# Side-chain changes in a minibinder against a SpoVG family protein

Target, a SpoVG family protein from Candidatus Saccharibacteria: MVVSEVNVTPVKPNNGLIAIASVVLDDSIYLNSIAVYTKLDGSYRLLYPTKQVGNKSVGYHYPINRLTSRLIEDAVFKKCSELFEGSSNDRHGKNTPDL

Starting design, a helical minibinder of 72 residues: SPAREALLRRVEEKFIPKMKAKLGLEASAMEAQENSAEVLNETAKEEGVSFEELAKYEAYYVNEFLNYIDAQ

Co-folded model of the target and the binder:
């Protein structure tokens, strides 16, 4: 599996959300609208887009195994580091919700 | 406001155990997202507030549950 065309677009920080990401898989499948969140230790987490259907939420697109999940994360988090850490010595920490 | 901050902390304190009881500690992010609205609605009822008041924090609470899993 090949991950390419990785884009990370920063957003105004909101309750841990810091960016929206997209990737291309195998030069064939475009996955967009991937939310980038901060973890407690300042590292990143991806949340994939969902739609509410009845009483549950259903994913639009998402990895179904750890290998694929990690390949996407590695590619996106590399871009996140370049954008948020590459020209600054400030770490991304957990943002407390704006209460 | 301090009152709203206290409410959101109480919600988090109830939300995380309910998610753990429902999904265990091996839940994926997608499994957490699929179930979070239901659990948050239950928590809203216990705190005497509407789900709509809490709905904009749903993704935050999912991320906090996943942070809790990571720390275990």

The site lay across the target's strands and adjoining loops. Binder helix 2 met target Leu47, Tyr48, Thr50, Ser57 and Tyr62. Helix 3 covered a mixed surface that included target Asn15, Tyr37, Leu40 and Leu47 and the positively charged Lys39 and Arg45.

All structures and shifts in binding described here were predicted, not measured. Each mutant was made from, and compared with, the best design so far, called the reference. Residues belong to the binder unless marked as the target's.

## Mutant 1

The first mutant changed tyrosine 60 to valine and leucine 66 to phenylalanine, both in helix 3. It was predicted to hurt binding. Val60 still lay against target Asn15 but no longer reached target Pro97, while Phe66 stayed against target Arg45 without the former backbone hydrogen bond. Asn63 also lost hydrogen bonds, and Asp70 its salt bridge to target Lys39. The starting design remained the reference.

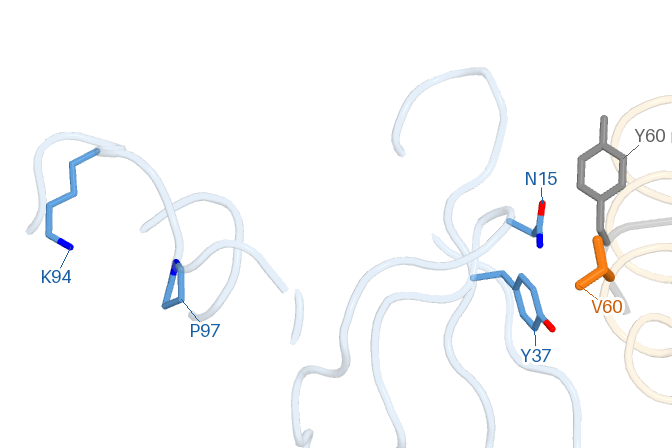
Tyrosine 60 (gray) to valine (orange), with target Asn15, Tyr37, Lys94 and Pro97 in blue. In every panel, a dashed line is a polar contact in that particular model; the discussion ignores those that don't recur across predictions.

## Mutant 2

Introduced together, leucine 8 to isoleucine, alanine 32 to valine and tyrosine 57 to aspartate left the predicted affinity about the same. Positions 8 and 32 had no stable target contact before or after, and position 57 only grazed the target. Arg4 gained a hydrogen bond to target Asn15, perhaps offsetting those lost by Asn63. The changes were not kept.

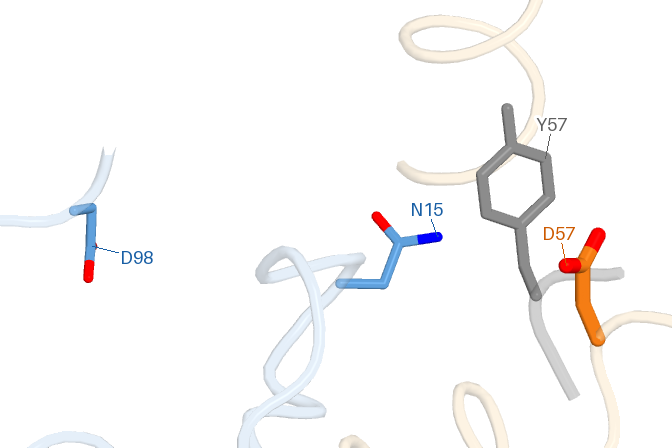
Tyrosine 57 to aspartate, with target Asn15 and Asp98.

## Mutant 3

Our model estimated that glutamate 34 to histidine with alanine 59 to leucine boosted binding. In helix 3, Ala59 had touched target Tyr37, whereas leucine also reached target Leu47, plausibly filling a hydrophobic gap. In helix 2, position 34 traded a backbone hydrogen bond with target Ser57 for packing against target Tyr62. Glu58 gained a hydrogen bond to target Gln52, although Asn63 and Asp70 lost some polar contact. Neither change could be credited alone, and both entered the new reference.

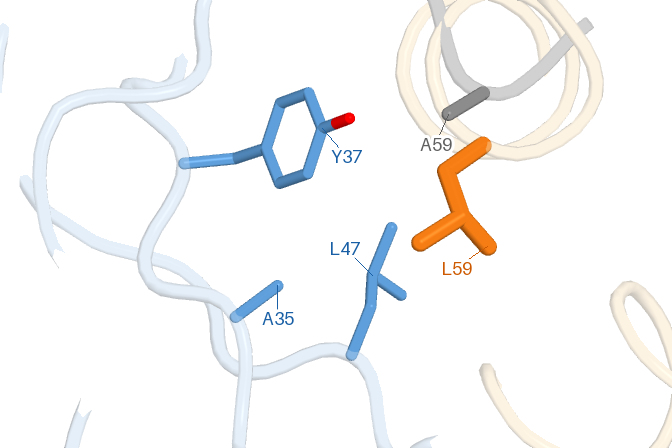
Alanine 59 to leucine, with target Ala35, Tyr37 and Leu47.

## Mutant 4

Next came leucine 59 to arginine, tyrosine 60 to asparagine and asparagine 63 to glycine. They were predicted to hurt binding severely, and the binder could not be placed reliably. The replaced residues had covered target Asn15, Tyr37 and Leu47, with Asn63 hydrogen bonding to target Thr38 and Arg45. A charge on a hydrophobic patch and a flexible glycine within a helix were both plausible liabilities.

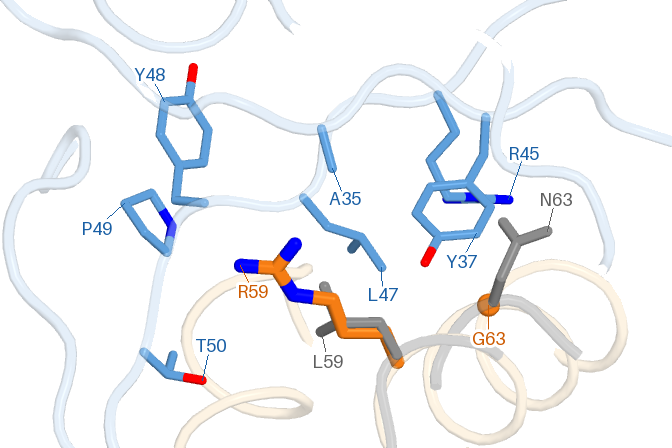
Leucine 59 to arginine and asparagine 63 to glycine, with target Ala35, Tyr37, Arg45, Leu47, Tyr48, Pro49 and Thr50.

## Mutant 5

Introduced into the binder, arginine 4 to glutamate, histidine 34 to glutamate and phenylalanine 51 to tyrosine improved the predicted affinity. Phe51 had rested against target Gln52, and tyrosine, with its added hydroxyl, formed a hydrogen bond to that residue. Restoring Glu34 recovered the backbone bond with target Ser57, and Met30 gained packing against target Thr50 and Gly59, although Glu58 lost hydrogen bonds. Position 4 made no lasting contact in either form. All three changes were carried forward, their separate contributions unresolved.

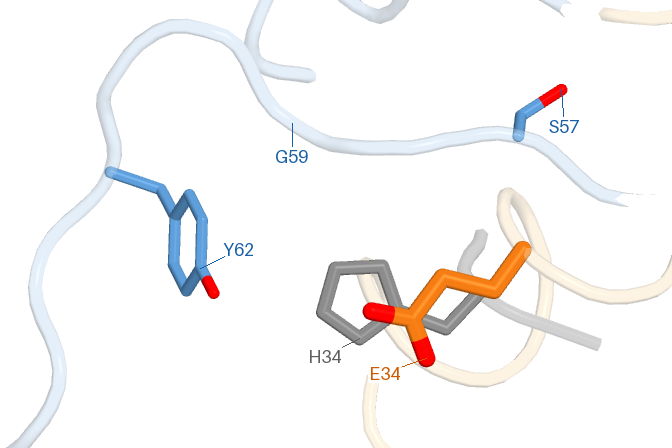
Histidine 34 to glutamate, with target Ser57, Gly59 and Tyr62.

## Mutant 6

Our model estimated that glutamate 12 to leucine diminished binding. Neither side chain engaged the target from this helix 1 position. Elsewhere, Val62 settled against target Leu47 and Ala37 left target Gln52, shifts that did not clearly explain the loss.

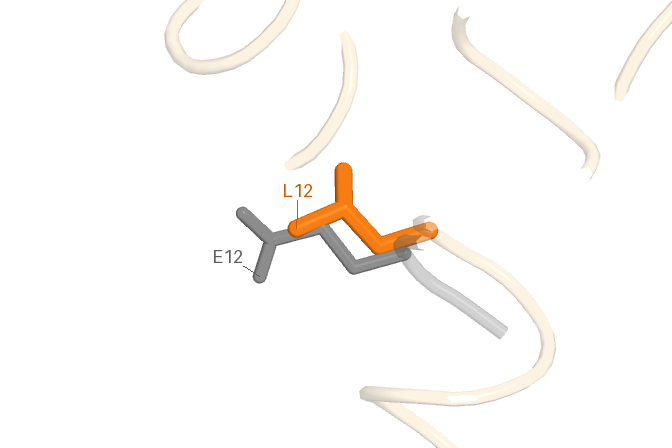
Glutamate 12 to leucine, with no target residue near enough to draw.

## Mutant 7

This mutant combined glutamine 33 to serine, asparagine 41 to threonine and leucine 66 to aspartate. Predicted binding suffered greatly, and no dependable arrangement emerged. Gln33 had lain across target Leu47 and Thr50 while hydrogen bonding to the backbone of target Tyr48, a span probably beyond serine. Leu66 had rested on target Arg45, whereas Asn41 had no regular partner. Any attraction between aspartate and that arginine was not enough to rescue the combination.

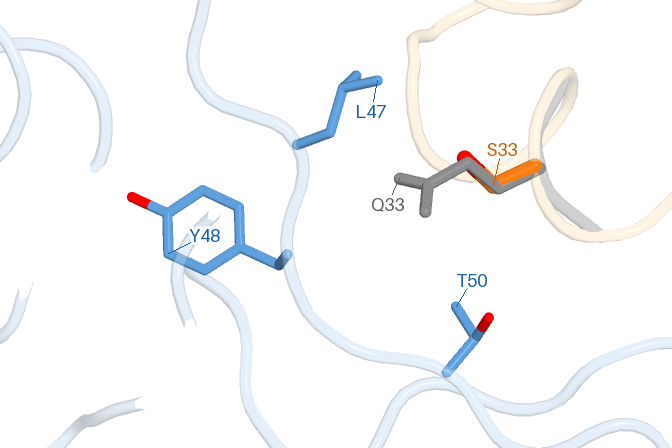
Glutamine 33 to serine, overlaid on the reference pose, with target Leu47, Tyr48 and Thr50.

## Mutant 8

Introduced alone, leucine 66 to phenylalanine compromised the predicted affinity. The ring still met target Arg45, and Val62 gained contact with target Leu47, so no lost contact accounted for the result. A bulky, flat side chain may have fitted this spot less well than leucine.

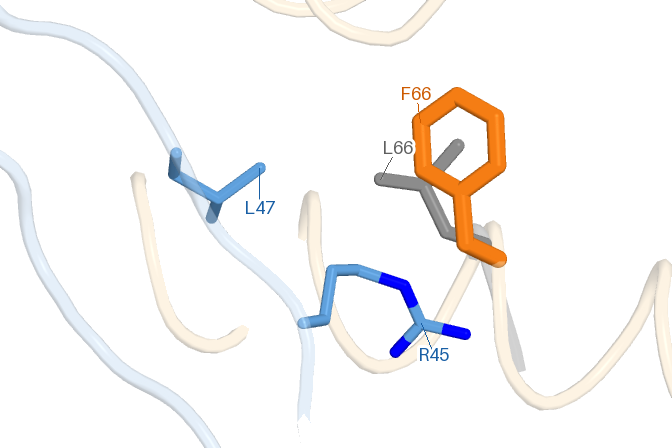
Leucine 66 to phenylalanine, with target Arg45 and Leu47.

## Mutant 9

Our model estimated that leucine 66 to isoleucine sharply diminished binding. Contact with target Arg45 persisted, but target Gln52 lost its packing with Ala37 and its hydrogen bond with Tyr51. Isoleucine matches leucine in size but branches nearer the backbone, suggesting that position 66 depended on shape as well as hydrophobicity.

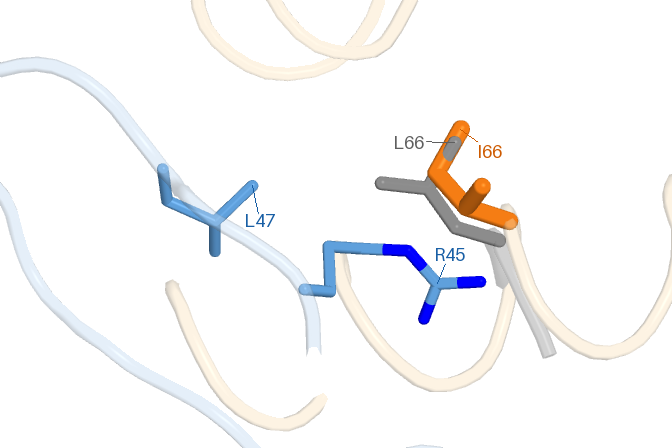
Leucine 66 to isoleucine, with target Arg45 and Leu47.

## Mutant 10

Here the changes were glutamate 34 to asparagine, leucine 59 to isoleucine and leucine 66 to serine. They were predicted to hurt binding badly, leaving the binder's position uncertain. Glu34 had bonded to target Ser57 through its backbone, which asparagine could in principle also do. Disturbed packing against target Tyr37, Leu47 and Arg45, where the leucines had sat, was a plausible but untested cause.

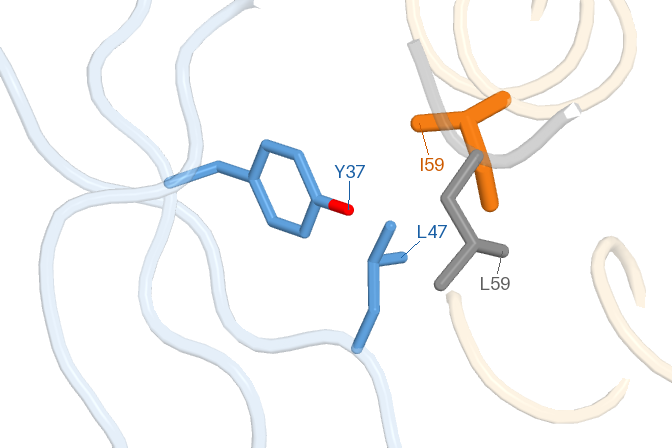
Leucine 59 to isoleucine, with target Tyr37 and Leu47.

## Mutant 11

Built into the reference, methionine 30 to threonine, tyrosine 57 to isoleucine and asparagine 67 to glycine gave a far lower predicted affinity and no trustworthy complex. Met30 had stretched over target Thr50, Gly59 and Tyr62, which the shorter threonine could probably not match. Glycine removed a side chain that had touched target Leu40 and hydrogen bonded to target Arg45. Tyr57 had only brushed target Asn15.

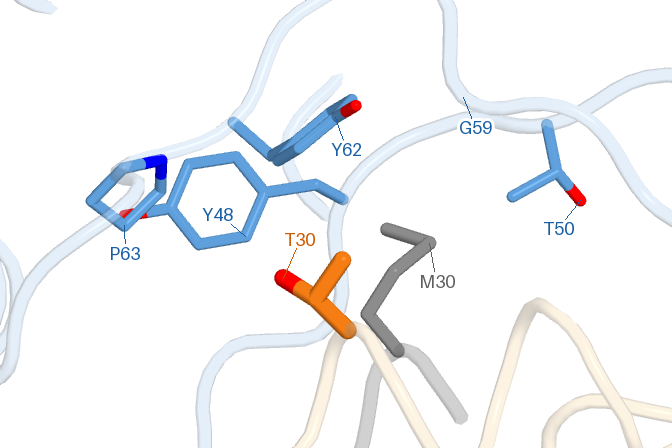
Methionine 30 to threonine, with target Tyr48, Thr50, Gly59, Tyr62 and Pro63.

## Mutant 12

Our model estimated that glutamate 34 to tryptophan, glutamate 38 to leucine and valine 62 to leucine greatly diminished binding, and it found no convincing placement. Glu34 and Glu38 had made backbone hydrogen bonds with target Ser57 and Asn55, respectively. Glu38 had also formed a salt bridge with target Lys56, which leucine cannot do. Added bulk at position 34, or at position 62 beside target Leu47, may have contributed.

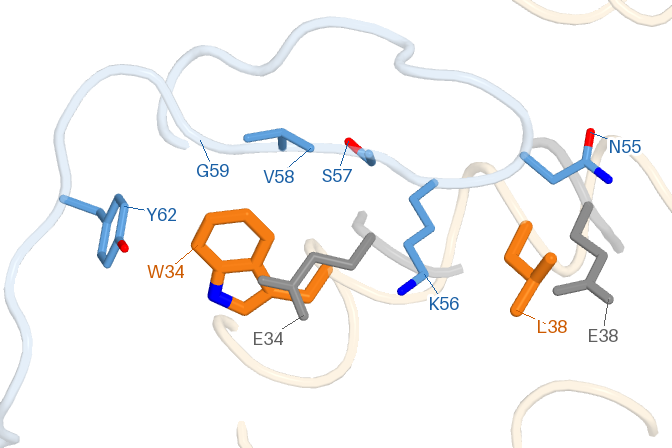
Glutamate 34 to tryptophan and glutamate 38 to leucine, with target Asn55, Lys56, Ser57, Val58, Gly59 and Tyr62.

## Mutant 13

Valine 62 to threonine was tested alone. It was predicted to hurt binding severely. Valine had only grazed target Leu47, and threonine kept no consistent contact, a small difference for so large an effect. Replacing a methyl group with a hydroxyl may have been costly beside a hydrophobic patch.

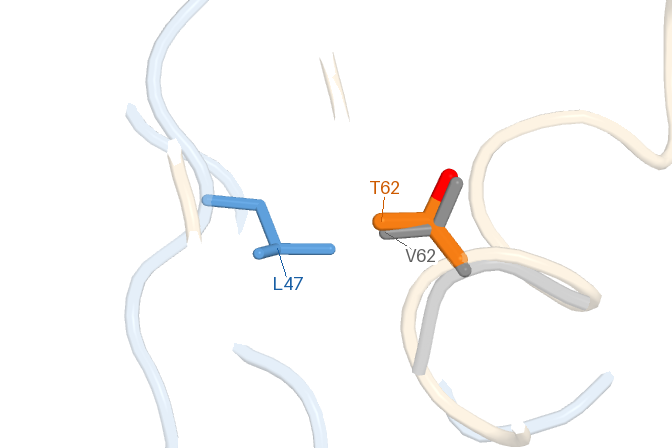
Valine 62 to threonine, with target Leu47.

## Mutant 14

Introduced into helix 3, tyrosine 60 to isoleucine, leucine 66 to glutamate and aspartate 70 to glutamate heavily compromised the predicted affinity, and the binding geometry was unresolved. Tyr60 had lain against target Asn15 and Leu66 against target Arg45, while Asp70 had formed salt bridges with target Lys39 and Arg45. Extra negative charge near these basic residues apparently could not make up for the altered side-chain shapes.

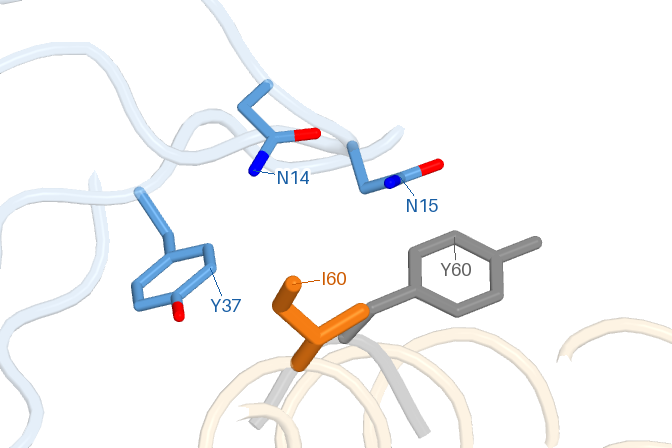
Tyrosine 60 to isoleucine, with target Asn14, Asn15 and Tyr37.

## Mutant 15

Our model estimated that glutamate 64 to glutamine boosted binding. This helix 3 position had no persistent target contact before or after, so the contacts offered no explanation. Removing a charge may have eased repulsion within the acidic binder. The mutant became the reference.

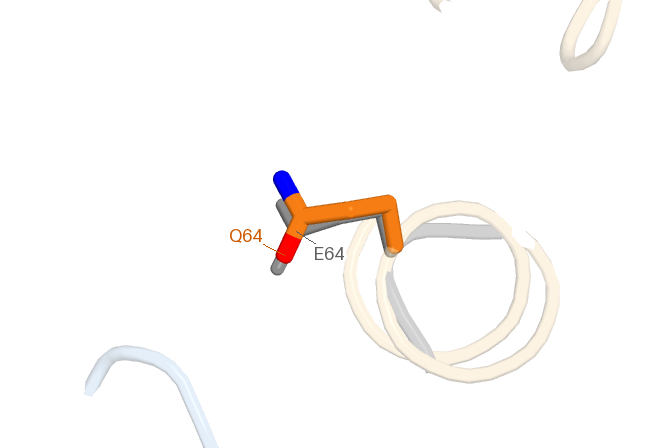
Glutamate 64 to glutamine, with no target residue near enough to draw.

## Mutant 16

This mutant changed tyrosine 60 to arginine. It was predicted to hurt binding greatly, even though arginine kept the packing against target Asn15 and added a hydrogen bond to it. The contacts thus did not explain the loss. Tyrosine's broad aromatic ring may have suited this loop better, consistent with the poorer mutants that included valine, asparagine or isoleucine here.

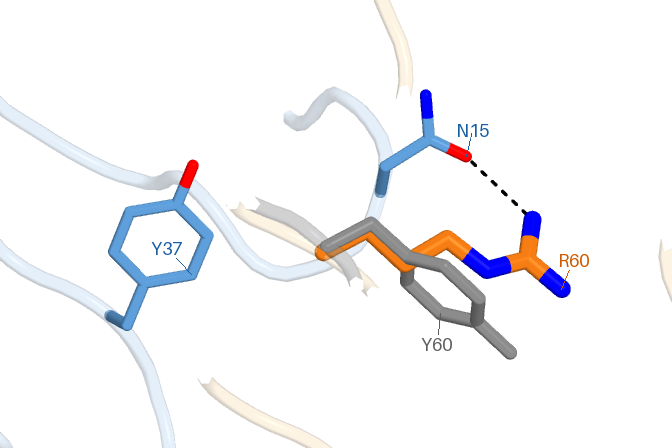
Tyrosine 60 to arginine, with target Asn15 and Tyr37.

## Mutant 17

Introduced together, lysine 22 to aspartate and leucine 66 to glutamine gave a much weaker predicted affinity. The helix 1 change removed a positive charge near target Lys56 but created no salt bridge. Gln66 remained against target Arg45. Gln33 and Glu38 lost packing against target Leu47 and Asn55, respectively, while Ala37 shifted from target Gln52 to Lys56 and Glu58 gained a hydrogen bond to target Ser57. Earlier mutants made the loss of Leu66 the likelier cause, although neither change was isolated.

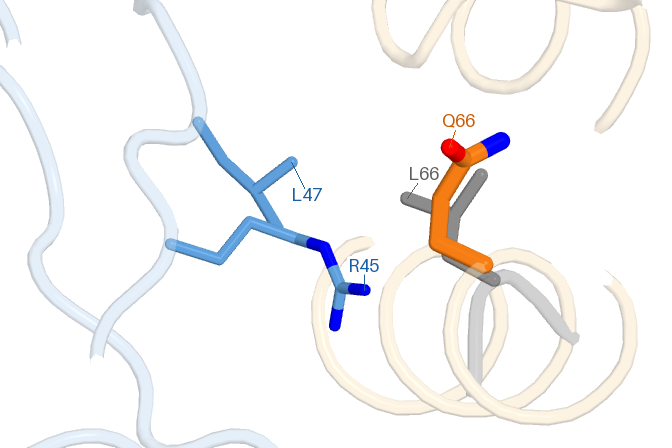
Leucine 66 to glutamine, with target Arg45 and Leu47.

## The final design

The best design was mutant 15: SPAEEALLRRVEEKFIPKMKAKLGLEASAMEAQENSAEVLNETAKEEGVSYEELAKYELYYVNQFLNYIDAQ

It differed from the start by arginine 4 to glutamate, phenylalanine 51 to tyrosine, alanine 59 to leucine and glutamate 64 to glutamine. Its predicted binding was far better than that of the starting design, and its interface was modelled with confidence.

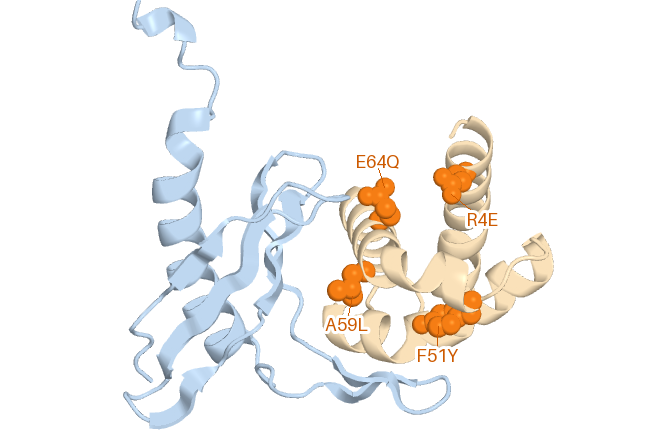
The final complex, with the target pale blue, the binder pale orange and side chains that differ from the start as orange spheres.

## What the target wants from a binder

On helix 3, the predictions favored closely fitted nonpolar side chains: Leu59 against target Tyr37 and Leu47, Val62 beside that leucine, and Leu66 against target Arg45, presumably along its hydrocarbon stem. Around them they favored an aromatic Tyr60 at target Asn15, a hydrogen-bonding Tyr51 at target Gln52, the amides Asn63 and Asn67 at target Arg45, and an acidic Asp70 at target Lys39 and Arg45. Neutral Gln64 was preferred to glutamate despite making no stable contact.

On helix 2, the favored design used the long Met30 and Gln33 to cover the surface around target Thr50, the backbone of Glu34 to meet target Ser57, and an acidic Glu38 to pair with target Lys56. Among interface positions, only 60, 62 and 66 were tested singly, so the other preferences were less certain.

The predictions argued against replacing Leu66, even with isoleucine, and against threonine at 62 or arginine at 60. They also disfavored combinations that shortened the interface methionine or amides, or that placed an acid at 66 beside target Arg45.